Changing a minibinder against a YhbY-family RNA-binding protein

The target was a YhbY-family RNA-binding protein from Peptoniphilus, possibly just one domain of it.

Target sequence: MITGKQRAELKKLSHGMRPLLQVGKNGITPALIKQVDALLEDHELVRITLLQNTAVSLEEAGRELTEALGAEFVQAIGSKLTIYRPSEENPKIVLE

Starting minibinder sequence: SREEEIKKGLEILDKIYLATDDKKILEKVLKILEEGFKEAKKEGASFEIRAAFRRLISLVKRKINALQ

All the structures and effects on binding described here came from computer prediction, not from experiments at the bench.

We began with R55->F, in the binder's third helix. The starting design, our first baseline, could not be placed reliably on the target, so R55 had no known partners. Predicted binding was reduced. Trading the positive charge for an aromatic ring left the placement uncertain, with no contacts to explain the decline.

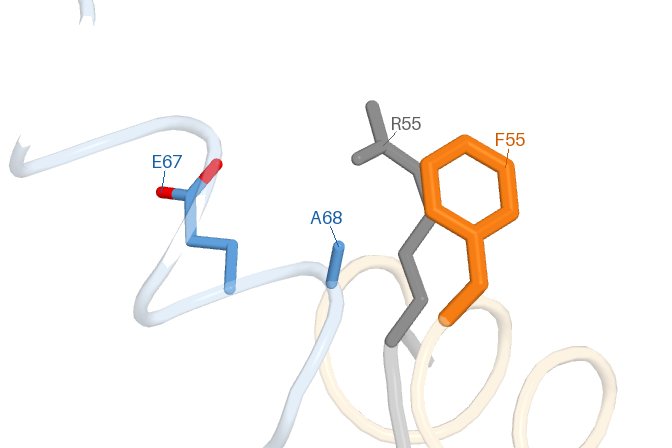
R55->F near target E67 and A68, with the old side chain in gray, the new one in orange and target residues in blue. Dashes in these pictures mark polar contacts in a single prediction; the text goes by what most predictions agree on, which may be fewer bonds.

The next mutant, K41->N/R54->I/R62->Q, removed positive charges from the binder's second and third helices, again at positions with no established contacts. Together the changes were predicted to be deleterious. There was still no trustworthy complex, and none of them could be blamed individually.

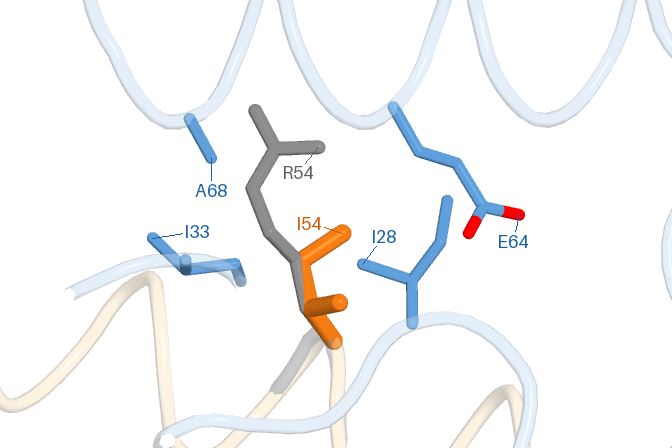
R54->I with target I28, I33, E64 and A68, the old binder superimposed on the new pose.

Then came S58->W, replacing a small polar residue in the third helix whose partners were likewise unknown. Predicted binding improved, and this became the baseline. The binder now had a defined position, with W58 lying against target T66, E67 and G70 and hydrogen bonding to the backbone of A71. Tryptophan offers both a broad ring and an NH donor, which probably suited the spot where this target helix ends and exposes its backbone.

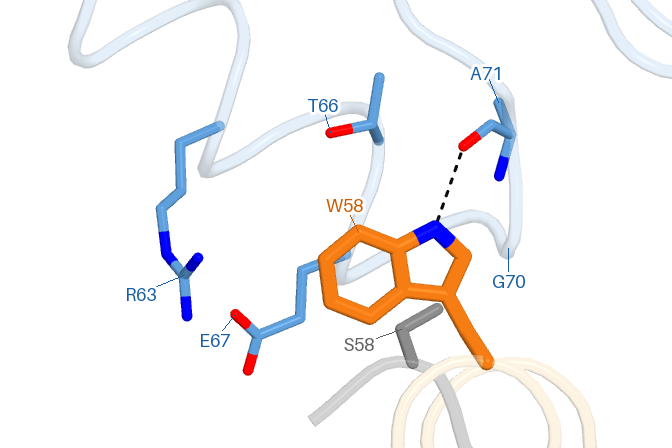
S58->W with target R63, T66, E67, G70 and A71.

In this new baseline, binder R55 rested against target E67 and formed a salt bridge with it. The change R55->K was predicted to be deleterious, and the binder lost its reliable placement. Since lysine kept the charge, the reach and flat, hydrogen-bonding head of arginine may have mattered as well.

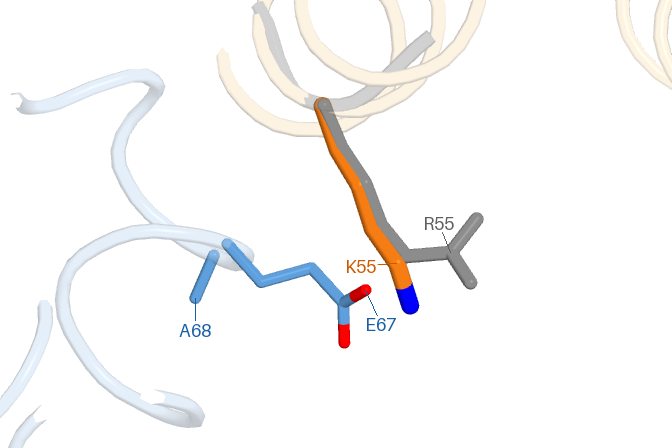
R55->K with target E67 and A68.

We moved to the second helix for F37->Y, where the phenylalanine only grazed target loop residue E88. The prediction was for improved binding, and the change joined the baseline. Y37 both leaned on E88 and hydrogen bonded to it. The added hydroxyl likely gave the ring a polar tip suited to an acidic neighbor.

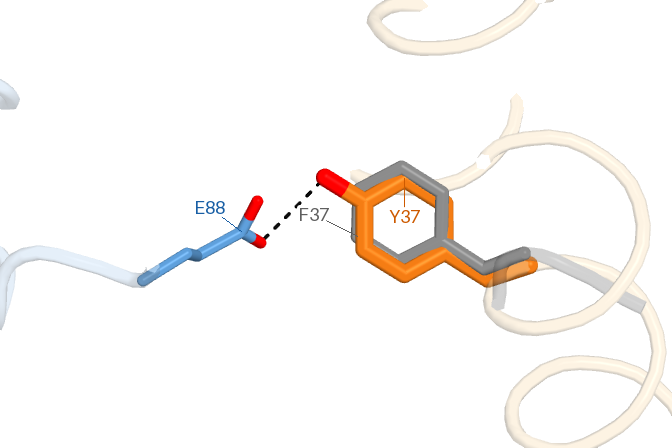
F37->Y with target E88.

F47->I altered a third-helix residue that lay against K34 and D37 on a target helix. Predicted binding was sharply reduced. No dependable arrangement remained, perhaps because the shorter, branched isoleucine could not, on its own, cover the surface that the ring had covered.

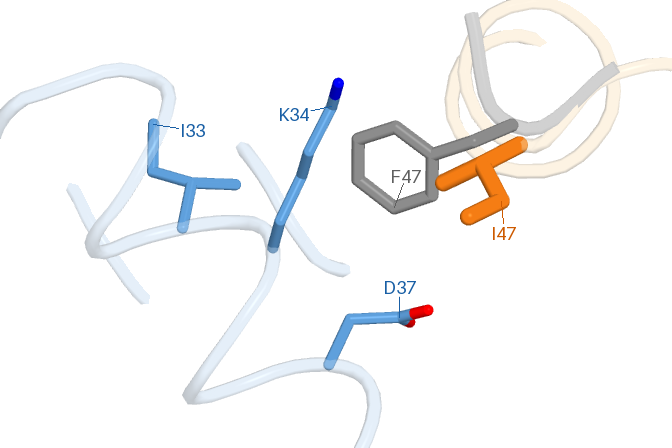
F47->I with target I33, K34 and D37.

One helical turn along, A51->L enlarged a binder residue that had just brushed target A68. This was predicted to be deleterious. L51 did reach target L69, and binder R54 gained contact with E88, so the contacts alone did not explain the result. The larger side chain may have been awkward to accommodate among the neighbors it had in this baseline.

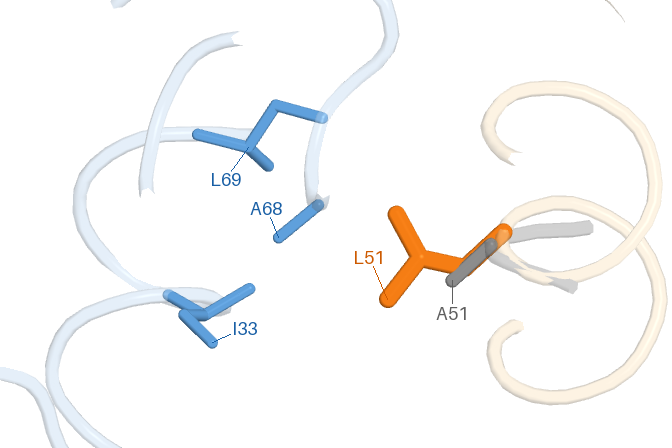
A51->L with target I33, A68 and L69.

Binder R62, farther along the same helix, sat against the target's first residue, M1. With R62->M, predicted binding was reduced. The methionine still touched M1, but binder N65 no longer did. Possibly this end of the helix had shifted, or the arginine's charge had been useful close to target E72.

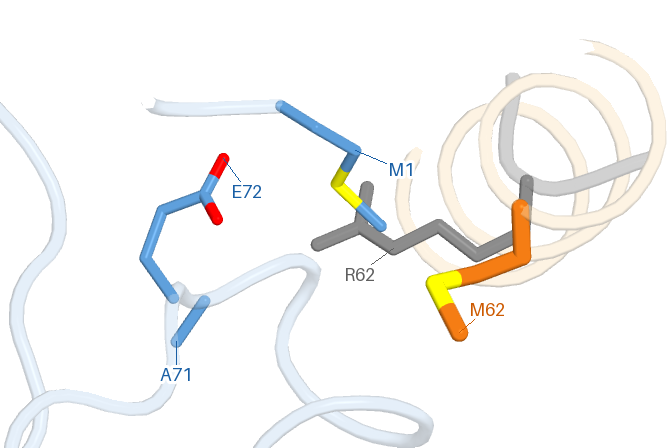
R62->M with target M1, A71 and E72.

Next door, K61->E reversed the charge of a binder residue that made only glancing contact with target M1. The change was predicted to be beneficial and was carried forward. E61 touched M1 just as lightly, so the contacts offered no explanation. One possibility is that glutamate eased repulsion within a binder helix rich in lysine and arginine.

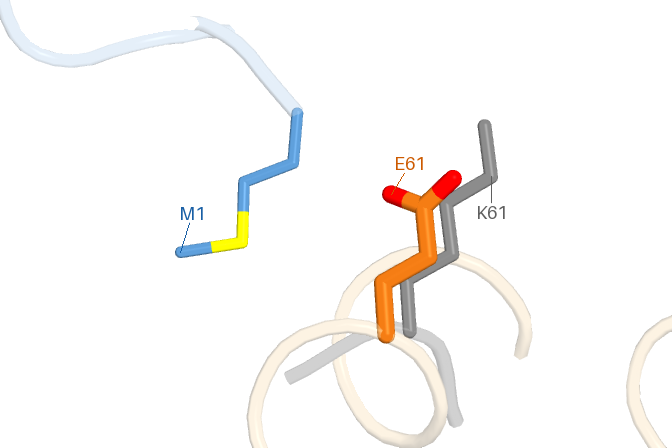
K61->E with target M1.

F47->I was then tried on the updated baseline, where the phenylalanine still lay against target K34 and D37. Once more it was predicted to be strongly deleterious. The binder again could not be positioned with confidence, so having E61 had not made up for the missing ring.

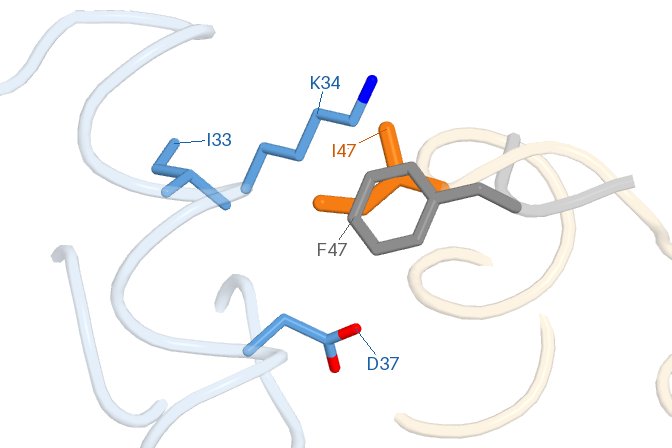
F47->I in the E61 background, with target I33, K34 and D37.

The following mutant was F47->I/E48->D/A51->L. Beforehand, binder F47 contacted target K34 and D37, E48 had no consistent partner, and A51 skimmed A68. Predicted binding improved, and all three changes entered the baseline. I47 lay against K34, D48 formed a salt bridge with that same lysine, and L51 touched both D37 and L69. Binder R54, meanwhile, gave up a salt bridge with target D37.

Both F47->I and A51->L had been predicted to be deleterious alone. Perhaps the smaller residue at 47 made room for the leucine, which took over the contact with D37, while the aspartate helped hold K34. But E48->D was never tried separately, so the credit belonged to the combination.

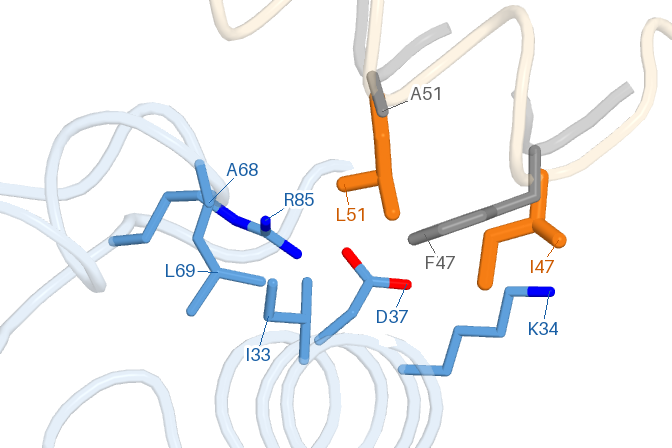
F47->I and A51->L with target I33, K34, D37, A68, L69 and R85.

K7->E/D21->E/I64->R changed the binder's first helix, the loop after it and the third helix, at positions with no regular contact with the target. The set was predicted to be neutral, and the baseline stood. The replacements found no partners either, which probably explained why a sizable shift in chemistry made so little difference.

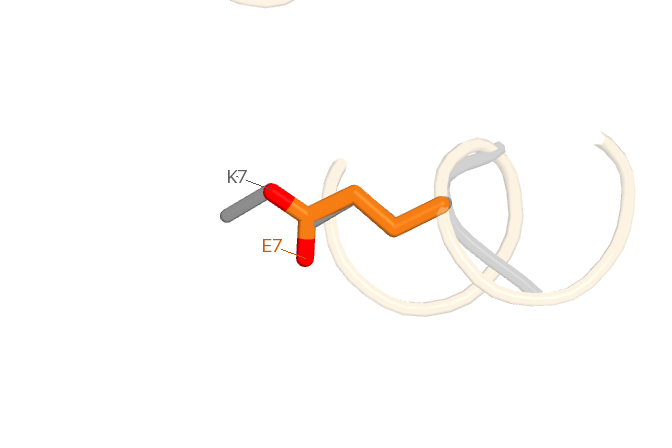
K7->E, with no target residue near enough to be drawn.

Near the binder's C-terminus, N65->M replaced an asparagine that rested on target M1. Predicted binding was essentially unchanged, and we kept N65. The methionine made the same contact, suggesting that extra hydrophobic surface had little to offer at this edge of the interface.

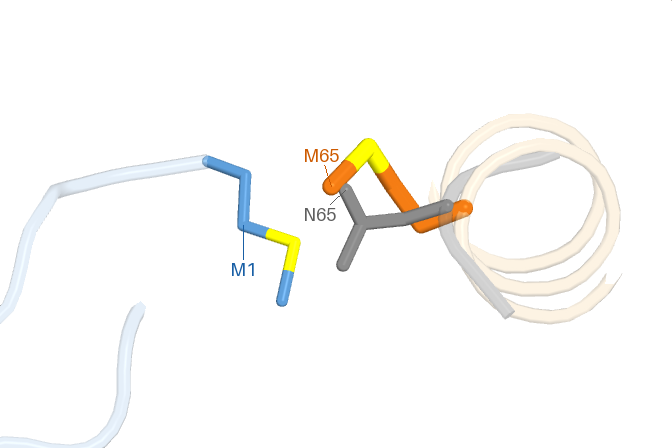
N65->M with target M1.

R54->W came next. By now this third-helix arginine lay against target L69 and R85 and formed a salt bridge with E88, although it also brought its positive charge close to that of R85. The change was predicted to be highly deleterious, and the complex became uncertain. Any relief from repulsion was probably outweighed by losing the salt bridge and by forcing a rigid ring into a space occupied by a flexible chain.

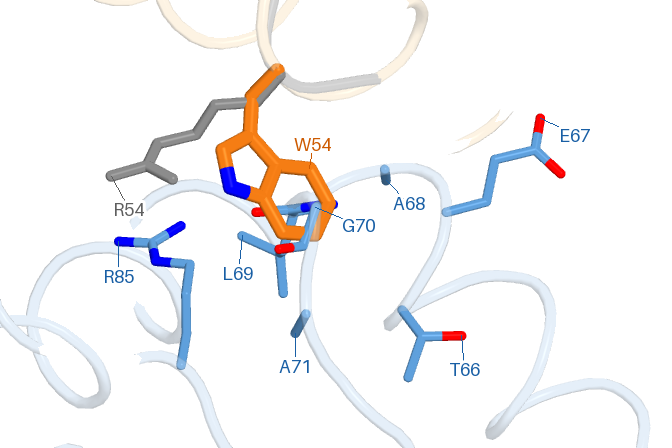
R54->W superimposed on the baseline pose, with target T66 through A71 and R85.

Back in the binder's first helix, G9->A added a methyl group at a position that did not engage the target. The predicted effect was neutral, so it was not adopted. Alanine generally favors a helix more than glycine does, but A9 also stayed clear of the target, and any such benefit did not show.

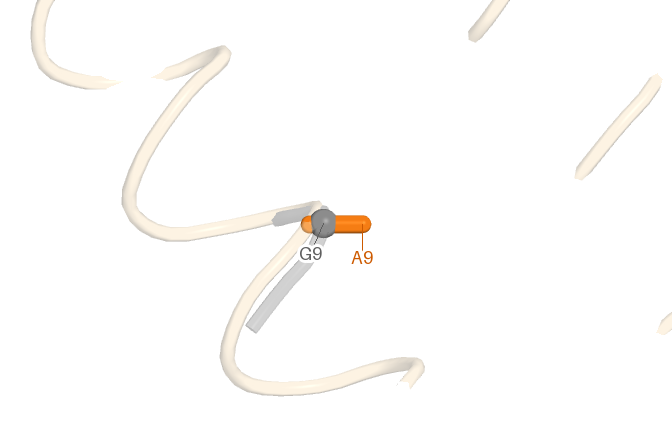
G9->A, with no target residue within drawing range.

The mutant D21->E/I25->E/V29->I covered the binder's first loop and second helix, where none of the original residues had a lasting target contact. Predicted binding stayed about the same, as did our baseline. The new side chains made no steady contacts, so this region seemed to have little say in the interface.

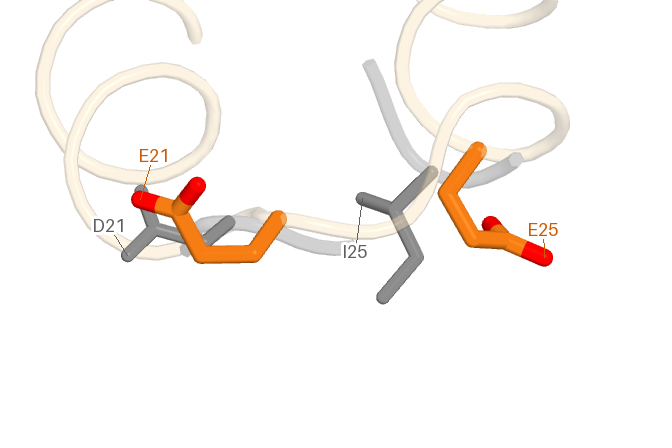
D21->E and I25->E, with no target residue close enough to appear.

We then looked at K7->E by itself, again replacing a first-helix lysine with no target partner. It was predicted to be neutral and was left out. E7 remained off the interface, and although binder I47 picked up contact with target D37, that brought no evident gain.

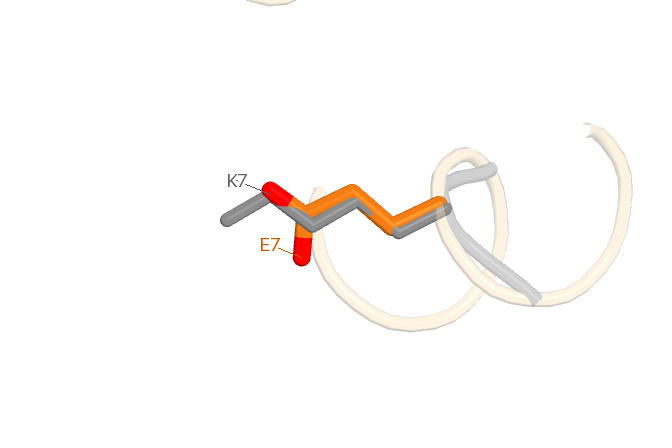
K7->E as a single change, with no target residue nearby to draw.

W58->N returned to the third helix. The tryptophan was spread across target R63, T66, E67 and G70, with hydrogen bonds to the backbone of T66 and A71. Predicted binding fell steeply, and the binder no longer had a credible position. Asparagine can donate hydrogen bonds, as can the original serine, yet neither gave a defined complex. The size and reach of the tryptophan therefore seemed to be what this spot required.

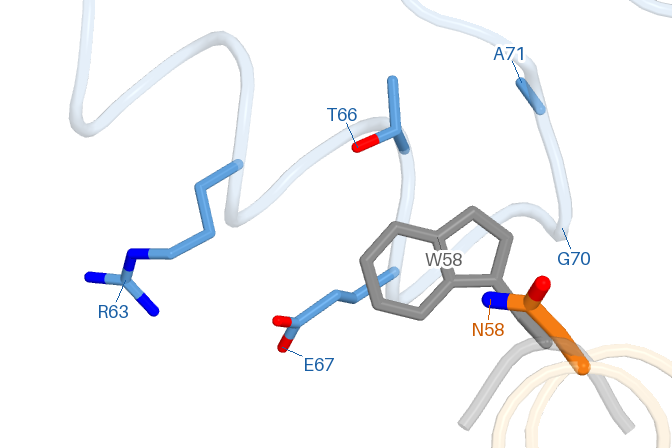
W58->N with target R63, T66, E67, G70 and A71.

Beside it, L59->F replaced a binder leucine that leaned on target E67. This change was predicted to be deleterious. F59 still touched E67, but binder R54 lost contact with L69, R55 no longer lay against E67, and W58 lost its hydrogen bond to the T66 backbone. The bulkier ring probably nudged the helix out of place, at the expense of its neighbors.

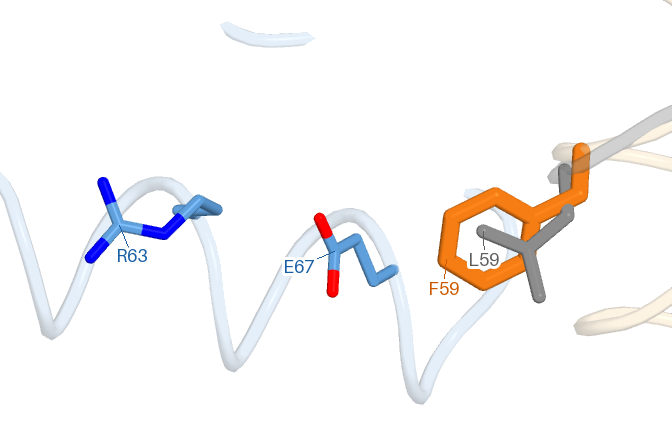
L59->F with target R63 and E67.

The best design overall was thus the baseline carrying F37->Y/F47->I/E48->D/A51->L/S58->W/K61->E. Its predicted binding was greatly improved over the start, and its interface was modelled with confidence.

Final minibinder sequence: SREEEIKKGLEILDKIYLATDDKKILEKVLKILEEGYKEAKKEGASIDIRLAFRRLIWLVERKINALQ

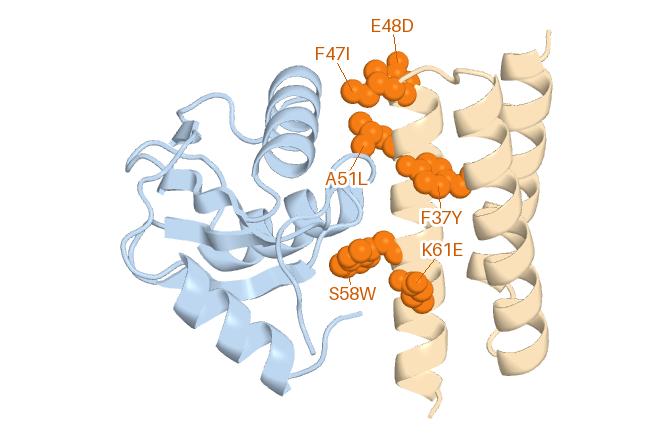
The whole final complex, with the target in pale blue, the binder in pale orange and the side chains that differ from the start as orange spheres.

So what did this target want? The predictions favored a binder that laid its third helix along the target, anchored by tryptophan at 58 against the stretch from R63 to A71, where it could both cover the surface and hydrogen bond to backbone. Around that anchor they favored arginines facing acidic target residues: binder R54 with E88, R55 with E67 and R62, which in the final design formed a salt bridge with E72. Leucine at 59 suited the contact with E67.

Toward target K34, D37 and L69, the predictions favored binder I47, D48 and L51 as a set, combining aliphatic side chains with a negative charge for the lysine. From the second helix, Y37 supplied a hydrogen bond to target E88, and K41, never changed alone, added a salt bridge to it. Glutamate was preferred to lysine at binder position 61, for reasons the contacts did not reveal.

The changes to avoid, by these predictions, were a small polar residue at 58, aromatic rings at 54, 55 or 59, lysine at 55, methionine at 62, and the isoleucine at 47 or leucine at 51 introduced alone. Methionine at 65 and the changes tried at 7, 9, 21, 25, 29 and 64 left predicted binding much as it was.